The target was a DUF4183 domain-containing protein from Paenibacillus.

Target sequence: MVGGVIHIRARASLDLTSCKPEKKKKRKSTKAEYVSKTCFFYAISDGDKRCYTEADRTKGYGVQSIPDPETVTFTQVFINGVLQPSTLYRINKGEIIIISKDVPDKGVPIIVQSIRIYKRRLGRG

Starting minibinder: DEEEEEERREFEEMLKHMEEETEKALEVIIEFLQKGKKSKEEIEEYAKRMTDPTMIAMLIEIILQIIEENQ

Computed backbone of the complex, before any changes:
Amino acid sequence: MVGGVIHIRARASLDLTSCKPEKKKKRKSTKAEYVSKTCFFYAISDGDKRCYTEADRTKGYGVQSIPDPETVTFTQVFINGVLQPSTLYRINKGEIIIISKDVPDKGVPIIVQSIRIYKRRLGRG
Amino acid sequence: DEEEEEERREFEEMLKHMEEETEKALEVIIEFLQKGKKSKEEIEEYAKRMTDPTMIAMLIEIILQIIEENQ
Repeated sequence: MVGGVIHIRARASLDLTSCKPEKKKKRKSTKAEYVSKTCFFYAISDGDKRCYTEADRTKGYGVQSIPDPETVTFTQVFINGVLQPSTLYRINKGEIIIISKDVPDKGVPIIVQSIRIYKRRLGRG
Repeated sequence: DEEEEEERREFEEMLKHMEEETEKALEVIIEFLQKGKKSKEEIEEYAKRMTDPTMIAMLIEIILQIIEENQ
């Protein structure tokens, strides 16, 4: 019940195929085989709106986007700095919809963090 | 006016903390993938350094999903 439920839902066993990692990859392969790319989206709640699009982004904090969730490894949503369970929001390409019972208070930051983790091919930075 | 500047600073501090926590989580995930082996206890111990139990649960879930996709 507590904490253990997450691990029970994993169908694939935690089979670390590297029982013999050998460090073969340490100096023969590319420098780093796995890389990440993070996209952020920052908005400030007006206390009433539930649907936020990329036009609602807080200006001045760089390139921001909400990628199609099918194209990223995972997405995290923070409201007032608190990570939200995925049942409290819906994400589509270019938008996030707040589904929680209460709308975030006016002035509260809404942050969408989209992370893609993939294995890099040689020659692609 | 002074309140708006303070709110902006608080917002920027929150962004900085989130980026730092994200980097820590990604470092663990990428290290696990590159070494190919980490025990459940090692992952949980590292995740305890994070301040948010929900983030810890999400980190573990993400690592398990990545392992499943690599099978």

All structures and binding effects described here were predicted by computation, and none was measured in an experiment.

## Trial 1: E4G

E4G removed an acidic side chain near the start of the binder's first helix. The starting design could not be placed reliably on the target, so Glu4 had no assignable partners. The mutation was predicted to be tolerated, with no real change, and was not kept. Gly4 made no consistent contact.

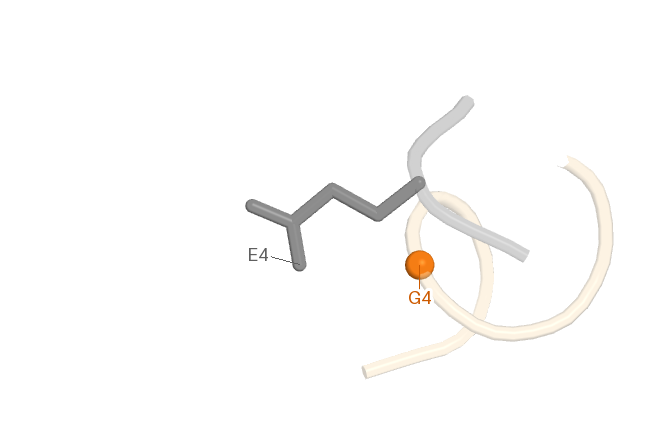
E4G, with no target residue near enough to draw; close-ups show the old side chain in gray, the new in orange and target residues in blue. Here and below, any dashes link polar atoms that lie close in one sampled model; the text counts only contacts that most of the models share.

## Trial 2: S39A/I60L

S39A/I60L changed a loop serine and a third-helix isoleucine, neither with known contacts. The variant ranked about level with the start and was dropped. These conservative swaps left the binding position uncertain.

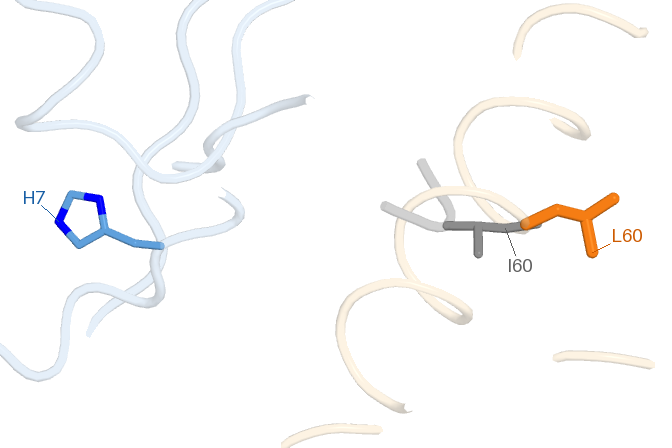
I60L with the target's His7.

## Trial 3: I30S

I30S put a small polar group in place of the first helix's Ile30, whose partners were likewise unknown. It ranked worse, so the start remained the best design so far. With neither version reliably docked, contacts could not explain the drop.

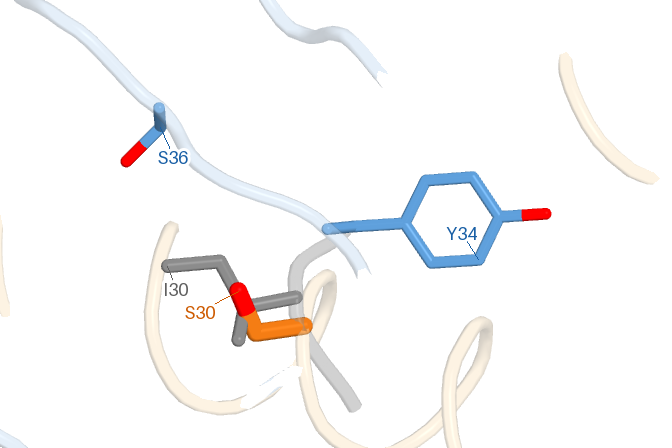
I30S with the target's Tyr34 and Ser36.

## Trial 4: M18A/D52S

M18A/D52S shortened Met18 in the first helix and removed a loop charge, again without established contacts. Predicted affinity rose, and both mutations were carried forward.

Ala18 packed against the target's Phe78 and Ile111, and its backbone hydrogen-bonded to the target's Gln113. Ser52 had no regular partner. A small side chain may have let the helix lie close to the target's strands, though neither mutation was tested alone.

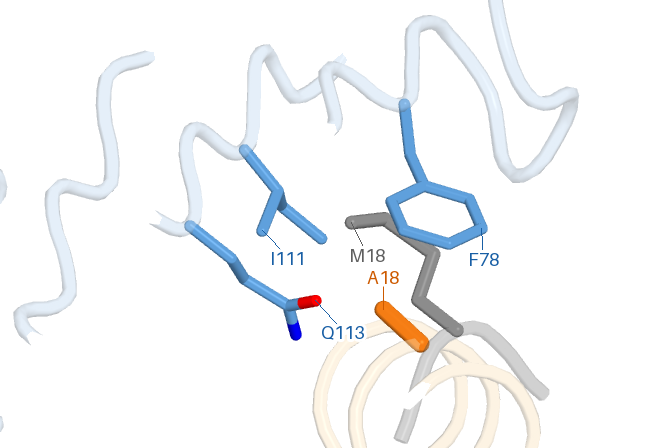
M18A with the target's Phe78, Ile111 and Gln113.

## Trial 5: L26T/M58N

L26T/M58N made two hydrophobic positions polar. Leu26, in the first helix, had rested on the target's Ser36, Phe74, Ile115 and Ile117, and Met58, in the third, on its Gln76. The pair was computed to be favorable and was kept.

Thr26 retained only the target's Ile117, while Asn58 hydrogen-bonded to the backbone of its Gln84. The binder's Ile30 now met Ile117, Thr54 met Gln84, and Glu61 hydrogen-bonded to Ser86, although the binder's Thr22 lost a hydrogen bond to Gln76. Polar anchoring of the third helix may have outweighed the losses, but the credit could not be divided.

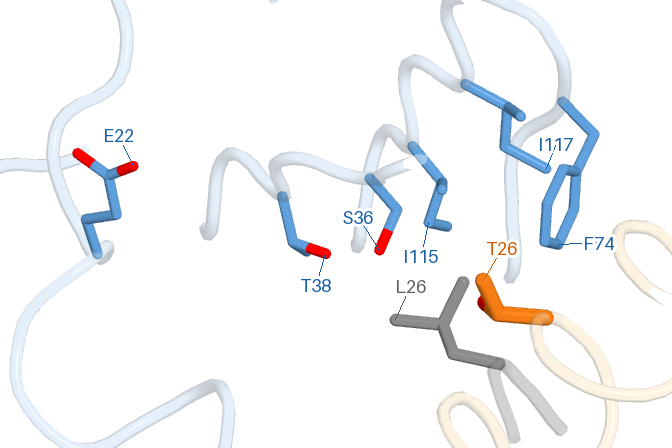
L26T with target residues including Ser36, Phe74, Ile115 and Ile117.

## Trial 6: E69R

E69R reversed a charge at the end of the third helix, where Glu69 had only grazed the target's Gly3. The variant ranked better and became the best design so far. Arg69 held no consistent contact in this model, though the binder's Thr22 gained packing on the target's Phe74. The contacts gave no direct explanation.

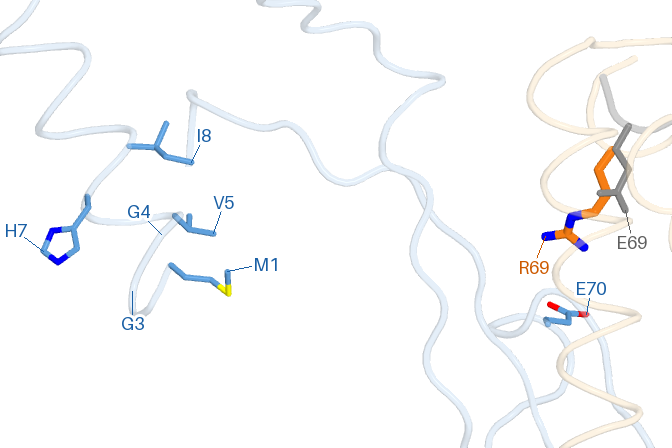
E69R with target residues including Gly3, His7 and Glu70.

## Trial 7: T22I

T22I replaced a hydroxyl with extra hydrocarbon in the middle of the first helix. Thr22 had lain against the target's Phe74, Gln76, Gln113 and Ile115, hydrogen-bonding to Gln113. The mutation was predicted to be damaging and was discarded.

Ile22 kept the same neighbors but lost the hydrogen bond. The binder shifted, and its Arg69 bonded to the backbone of the target's Val72. A site lined partly by glutamines probably suited a side chain that could both pack and hydrogen-bond.

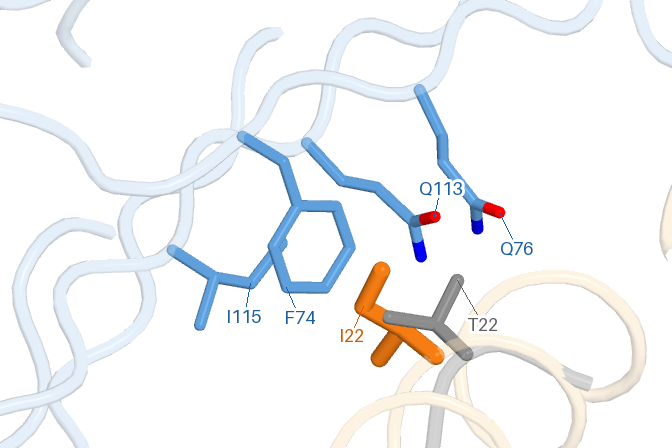
T22I with the target's Phe74, Gln76, Gln113 and Ile115, the old binder overlaid on the new pose.

## Trial 8: E12F

E12F introduced an aromatic ring early in the first helix, where Glu12 had packed against and hydrogen-bonded to the target's Tyr61. Predicted affinity was essentially unchanged, and Glu12 stayed. Phe12 still packed on that tyrosine, but the hydrogen bond was gone, as was the contact from the binder's Leu15. Ring packing may have roughly offset those losses.

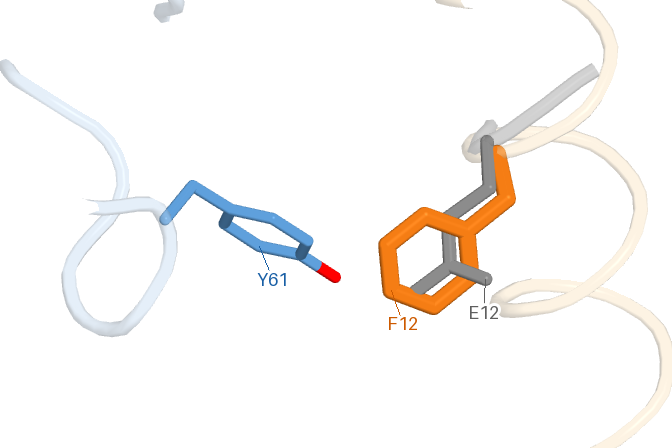
E12F with the target's Tyr61.

## Trial 9: I29Y/N58I

I29Y/N58I enlarged Ile29, which had packed from the first helix onto the target's Phe74 and Ile117. It also replaced Asn58, which in this model lightly brushed the target's Gln76 and Leu83 through Ser86. The variant ranked far worse and was dropped.

Tyr29 additionally reached the target's Thr73, while Ile58 only skimmed Gln76. The binder moved, parting its Thr22 from Phe74 and its Thr54 from Leu83 and Pro85. The bulky ring, the missing amide or both could have unseated the helices.

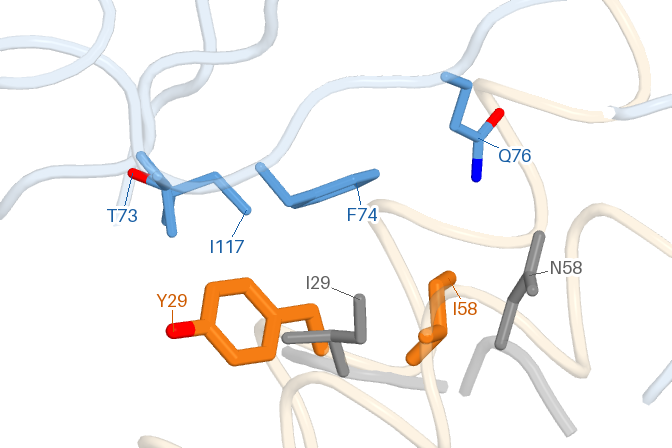
I29Y/N58I with the target's Thr73, Phe74, Gln76 and Ile117, the old binder overlaid on the new pose.

## Trial 10: E19K

E19K reversed the charge of a first-helix residue that had made only glancing contact with the target's Gln113. It was predicted to be advantageous and joined the best design so far. Lys19 touched that glutamine just as lightly, so contacts did not account for the gain.

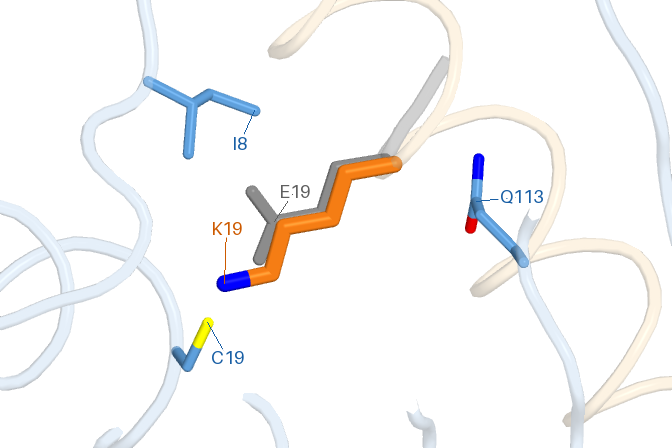
E19K with the target's Ile8, Cys19 and Gln113, the old binder overlaid on the new pose.

## Trial 11: M14F/K19Y

M14F/K19Y added two rings to the first helix. Met14 had packed on the target's Asn80, Gly81 and Pro109, and Lys19 had grazed its Gln113. Predicted affinity fell, and neither mutation was kept.

Phe14 retained methionine's partners, and Tyr19 reached the target's Phe40. The binder's Arg9, Leu15 and Lys16 also picked up the target's His7, Leu16 and Leu14, respectively. The added contacts did not explain the decline; losing methionine's flexibility or lysine's charge may have mattered more.

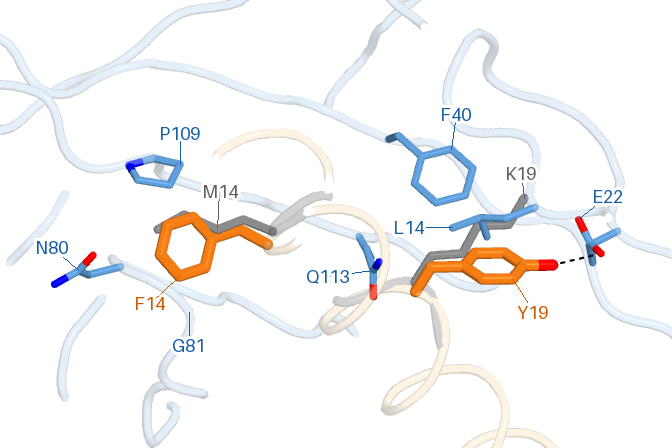
M14F/K19Y with target residues including Phe40, Asn80, Gly81, Pro109 and Gln113.

## Trial 12: I29V

I29V trimmed a methyl group from the binder residue lying against the target's Phe74 and Ile117. The change was computed to be unfavorable, so Ile29 stayed. Val29 reached only Ile117, while the binder's Thr54 gained the target's Gln84. Valine probably filled this hydrophobic patch less fully.

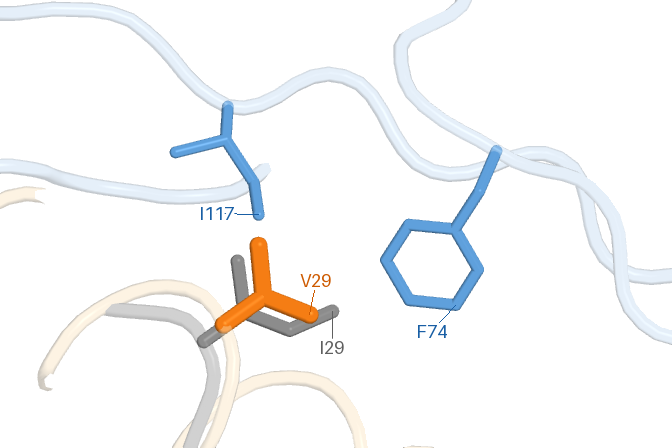
I29V with the target's Phe74 and Ile117.

## Trial 13: H17E/R69E

H17E/R69E added negative charge to the first and third helices. His17 had scarcely touched the target's Gly81, and Arg69, in this model, had hydrogen-bonded to the backbone of its Thr73. The pair ranked worse and was set aside.

Neither glutamate found a lasting partner. The binder shifted, and its Met14 gained the target's Ile111. Unlike arginine, glutamate cannot donate a side-chain hydrogen bond to a backbone carbonyl. That possible cost agreed with trial 6, though H17E may also have contributed.

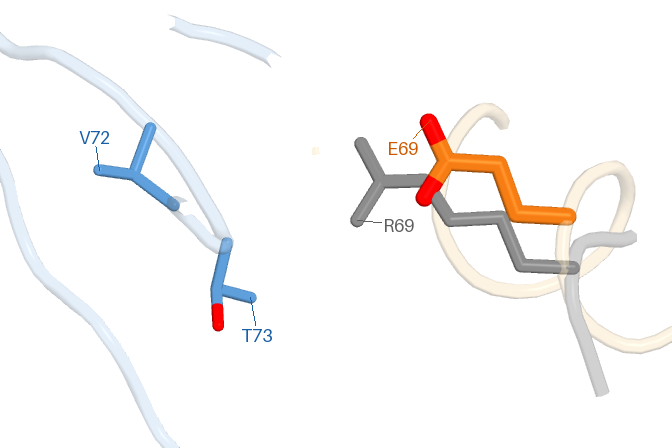
R69E with the target's Val72 and Thr73.

## Trial 14: F11K/I29V

F11K/I29V combined a new first-helix lysine with the shorter residue at position 29. Phe11 had nestled among the target's Tyr42, Ile44, Thr58, Tyr61 and Pro109, and Ile29 against its Phe74 and Ile117. Predicted affinity dropped, and both were discarded.

Lys11 held only Ile44 and Pro109, while Val29 this time kept both partners. The binder's Leu15 and Leu33 gained the target's Phe40 and Ile117, respectively. Lysine seemed a poor match for the largely nonpolar pocket, but I29V had already ranked worse alone, leaving lysine's share uncertain.

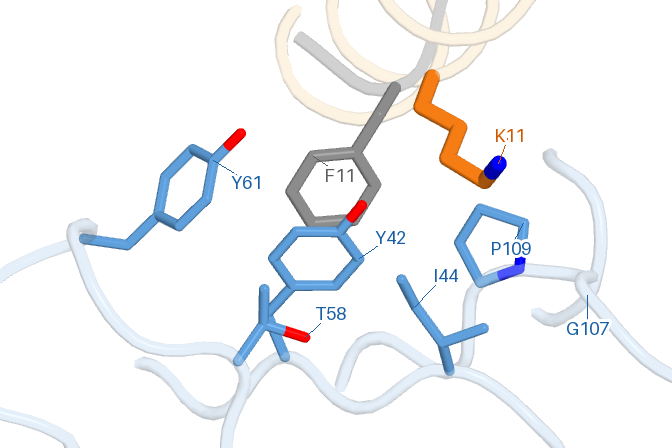
F11K with target residues including Tyr42, Ile44, Thr58, Tyr61 and Pro109.

## Trial 15: L15Q

L15Q placed an amide in the first helix where Leu15 had contacted the target's Tyr42, Tyr61 and Ile111. It was predicted to be tolerated, bringing no gain, and was not adopted. Gln15 kept both tyrosines, and as the binder shifted, its Phe11 took up the Ile111 contact, perhaps compensating.

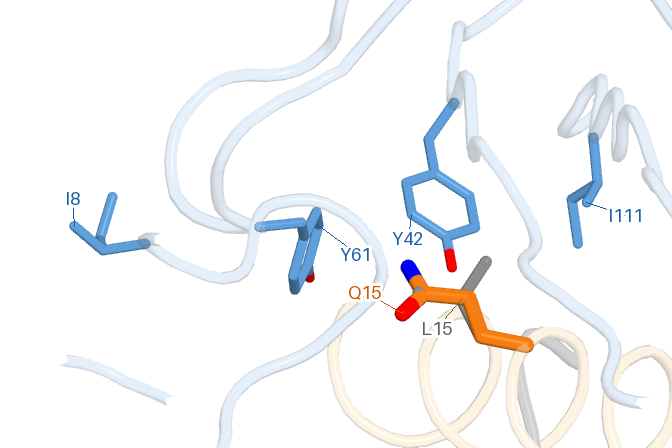
L15Q with the target's Ile8, Tyr42, Tyr61 and Ile111.

## Trial 16: Q34A/M55Q

Q34A/M55Q shortened Gln34, which had leaned on the target's Tyr34 from the end of the first helix. It also replaced the third helix's Met55, which had packed on the target's Gln76 and Leu83. The variant ranked better and became the best design so far.

Ala34 still touched the tyrosine. Gln55 kept the Leu83 packing and added a hydrogen bond to Gln76. Pairing the two amides plausibly helped, although Q34A was not tested separately.

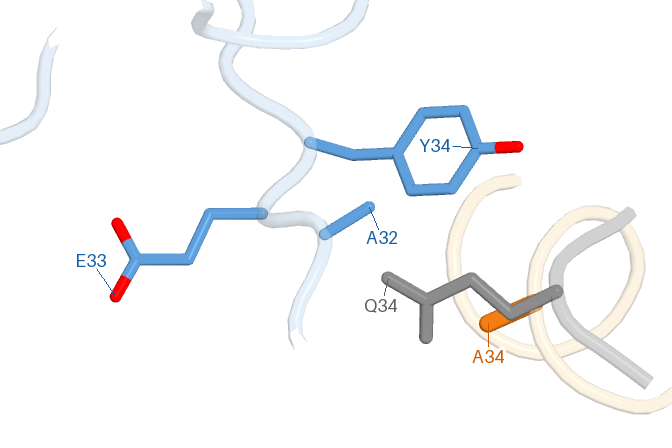
Q34A with the target's Ala32, Glu33 and Tyr34.

## Trial 17: L15W/Q55F

L15W/Q55F put large aromatics into the first and third helices. Leu15 had packed on the target's Tyr42, Tyr61 and Ile111, while Gln55 had touched its Leu83 and hydrogen-bonded to its Gln76. Predicted affinity fell sharply, and the pair was dropped.

Trp15 traded leucine's partners for the target's Phe40, and Phe55 retained only Leu83. The binder's Glu12 lost both its packing and its hydrogen bond with Tyr61, while its Ala25 and Thr54 gained the target's Phe74 and Gln84, respectively. Tryptophan may have been too large for the space by the tyrosines, and the missing bond to Gln76 could have added to the cost.

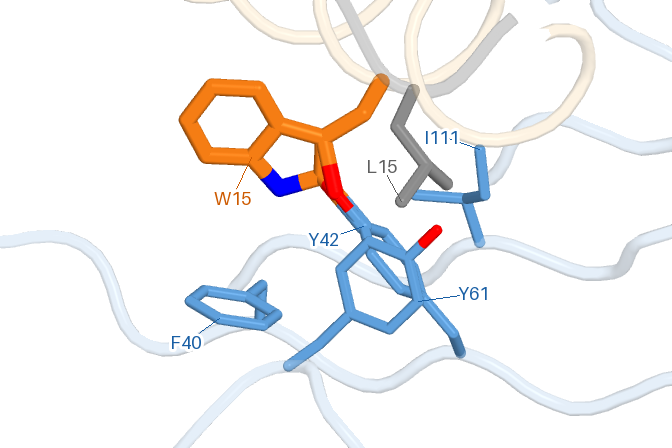
L15W with the target's Phe40, Tyr42, Tyr61 and Ile111.

## What the predictions favored

The overall best design came from trial 16 and carried M18A/E19K/L26T/Q34A/D52S/M55Q/M58N/E69R. It ranked far better than the start, and its interface was modelled with confidence.

Final sequence: DEEEEEERREFEEMLKHAKEETEKATEVIIEFLAKGKKSKEEIEEYAKRMTSPTQIANLIEIILQIIERNQ

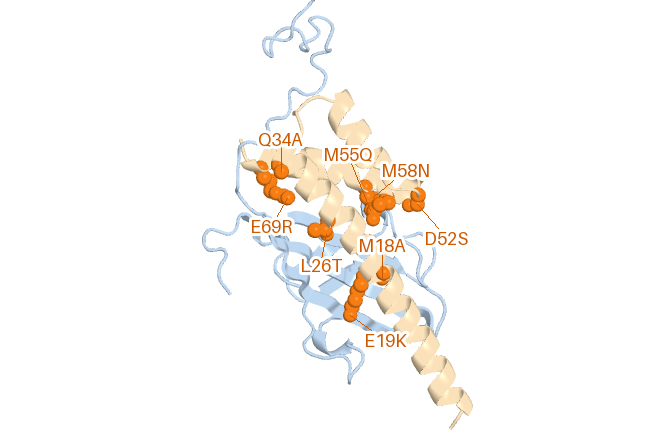
The final complex, with the target pale blue, the binder pale orange and side chains that differ from the start as orange spheres.

The predictions favored a long first helix laid across the target's strands. At one end, the binder's Phe11, Met14 and Leu15 covered the patch around the target's Tyr42, Tyr61, Pro109 and Ile111, with glutamine tolerated at 15. The middle suited small residues: Ala18 against the target's Phe78, and Thr22 hydrogen-bonding to its Gln113. Farther along, the binder's Thr26, Ile29 and Ile30 met the target's Ile117, with Ile29 also reaching Phe74.

On the third helix, the favored designs offered hydrogen bonds: the binder's Gln55, Asn58, Glu61 and Arg69 paired with the target's Gln76, Gln84 backbone, Ser86 and Thr73 backbone, respectively. Lysine and arginine were preferred to glutamate at binder positions 19 and 69.

Single mutations argued against isoleucine at binder position 22, valine at 29 and, before a reliable pose had emerged, serine at 30. Paired mutations counseled caution with lysine at 11, isoleucine at 58 and new aromatics at 14, 15, 19, 29 or 55. Overall, the predictions favored close-fitting side chains and matched polar groups over added bulk.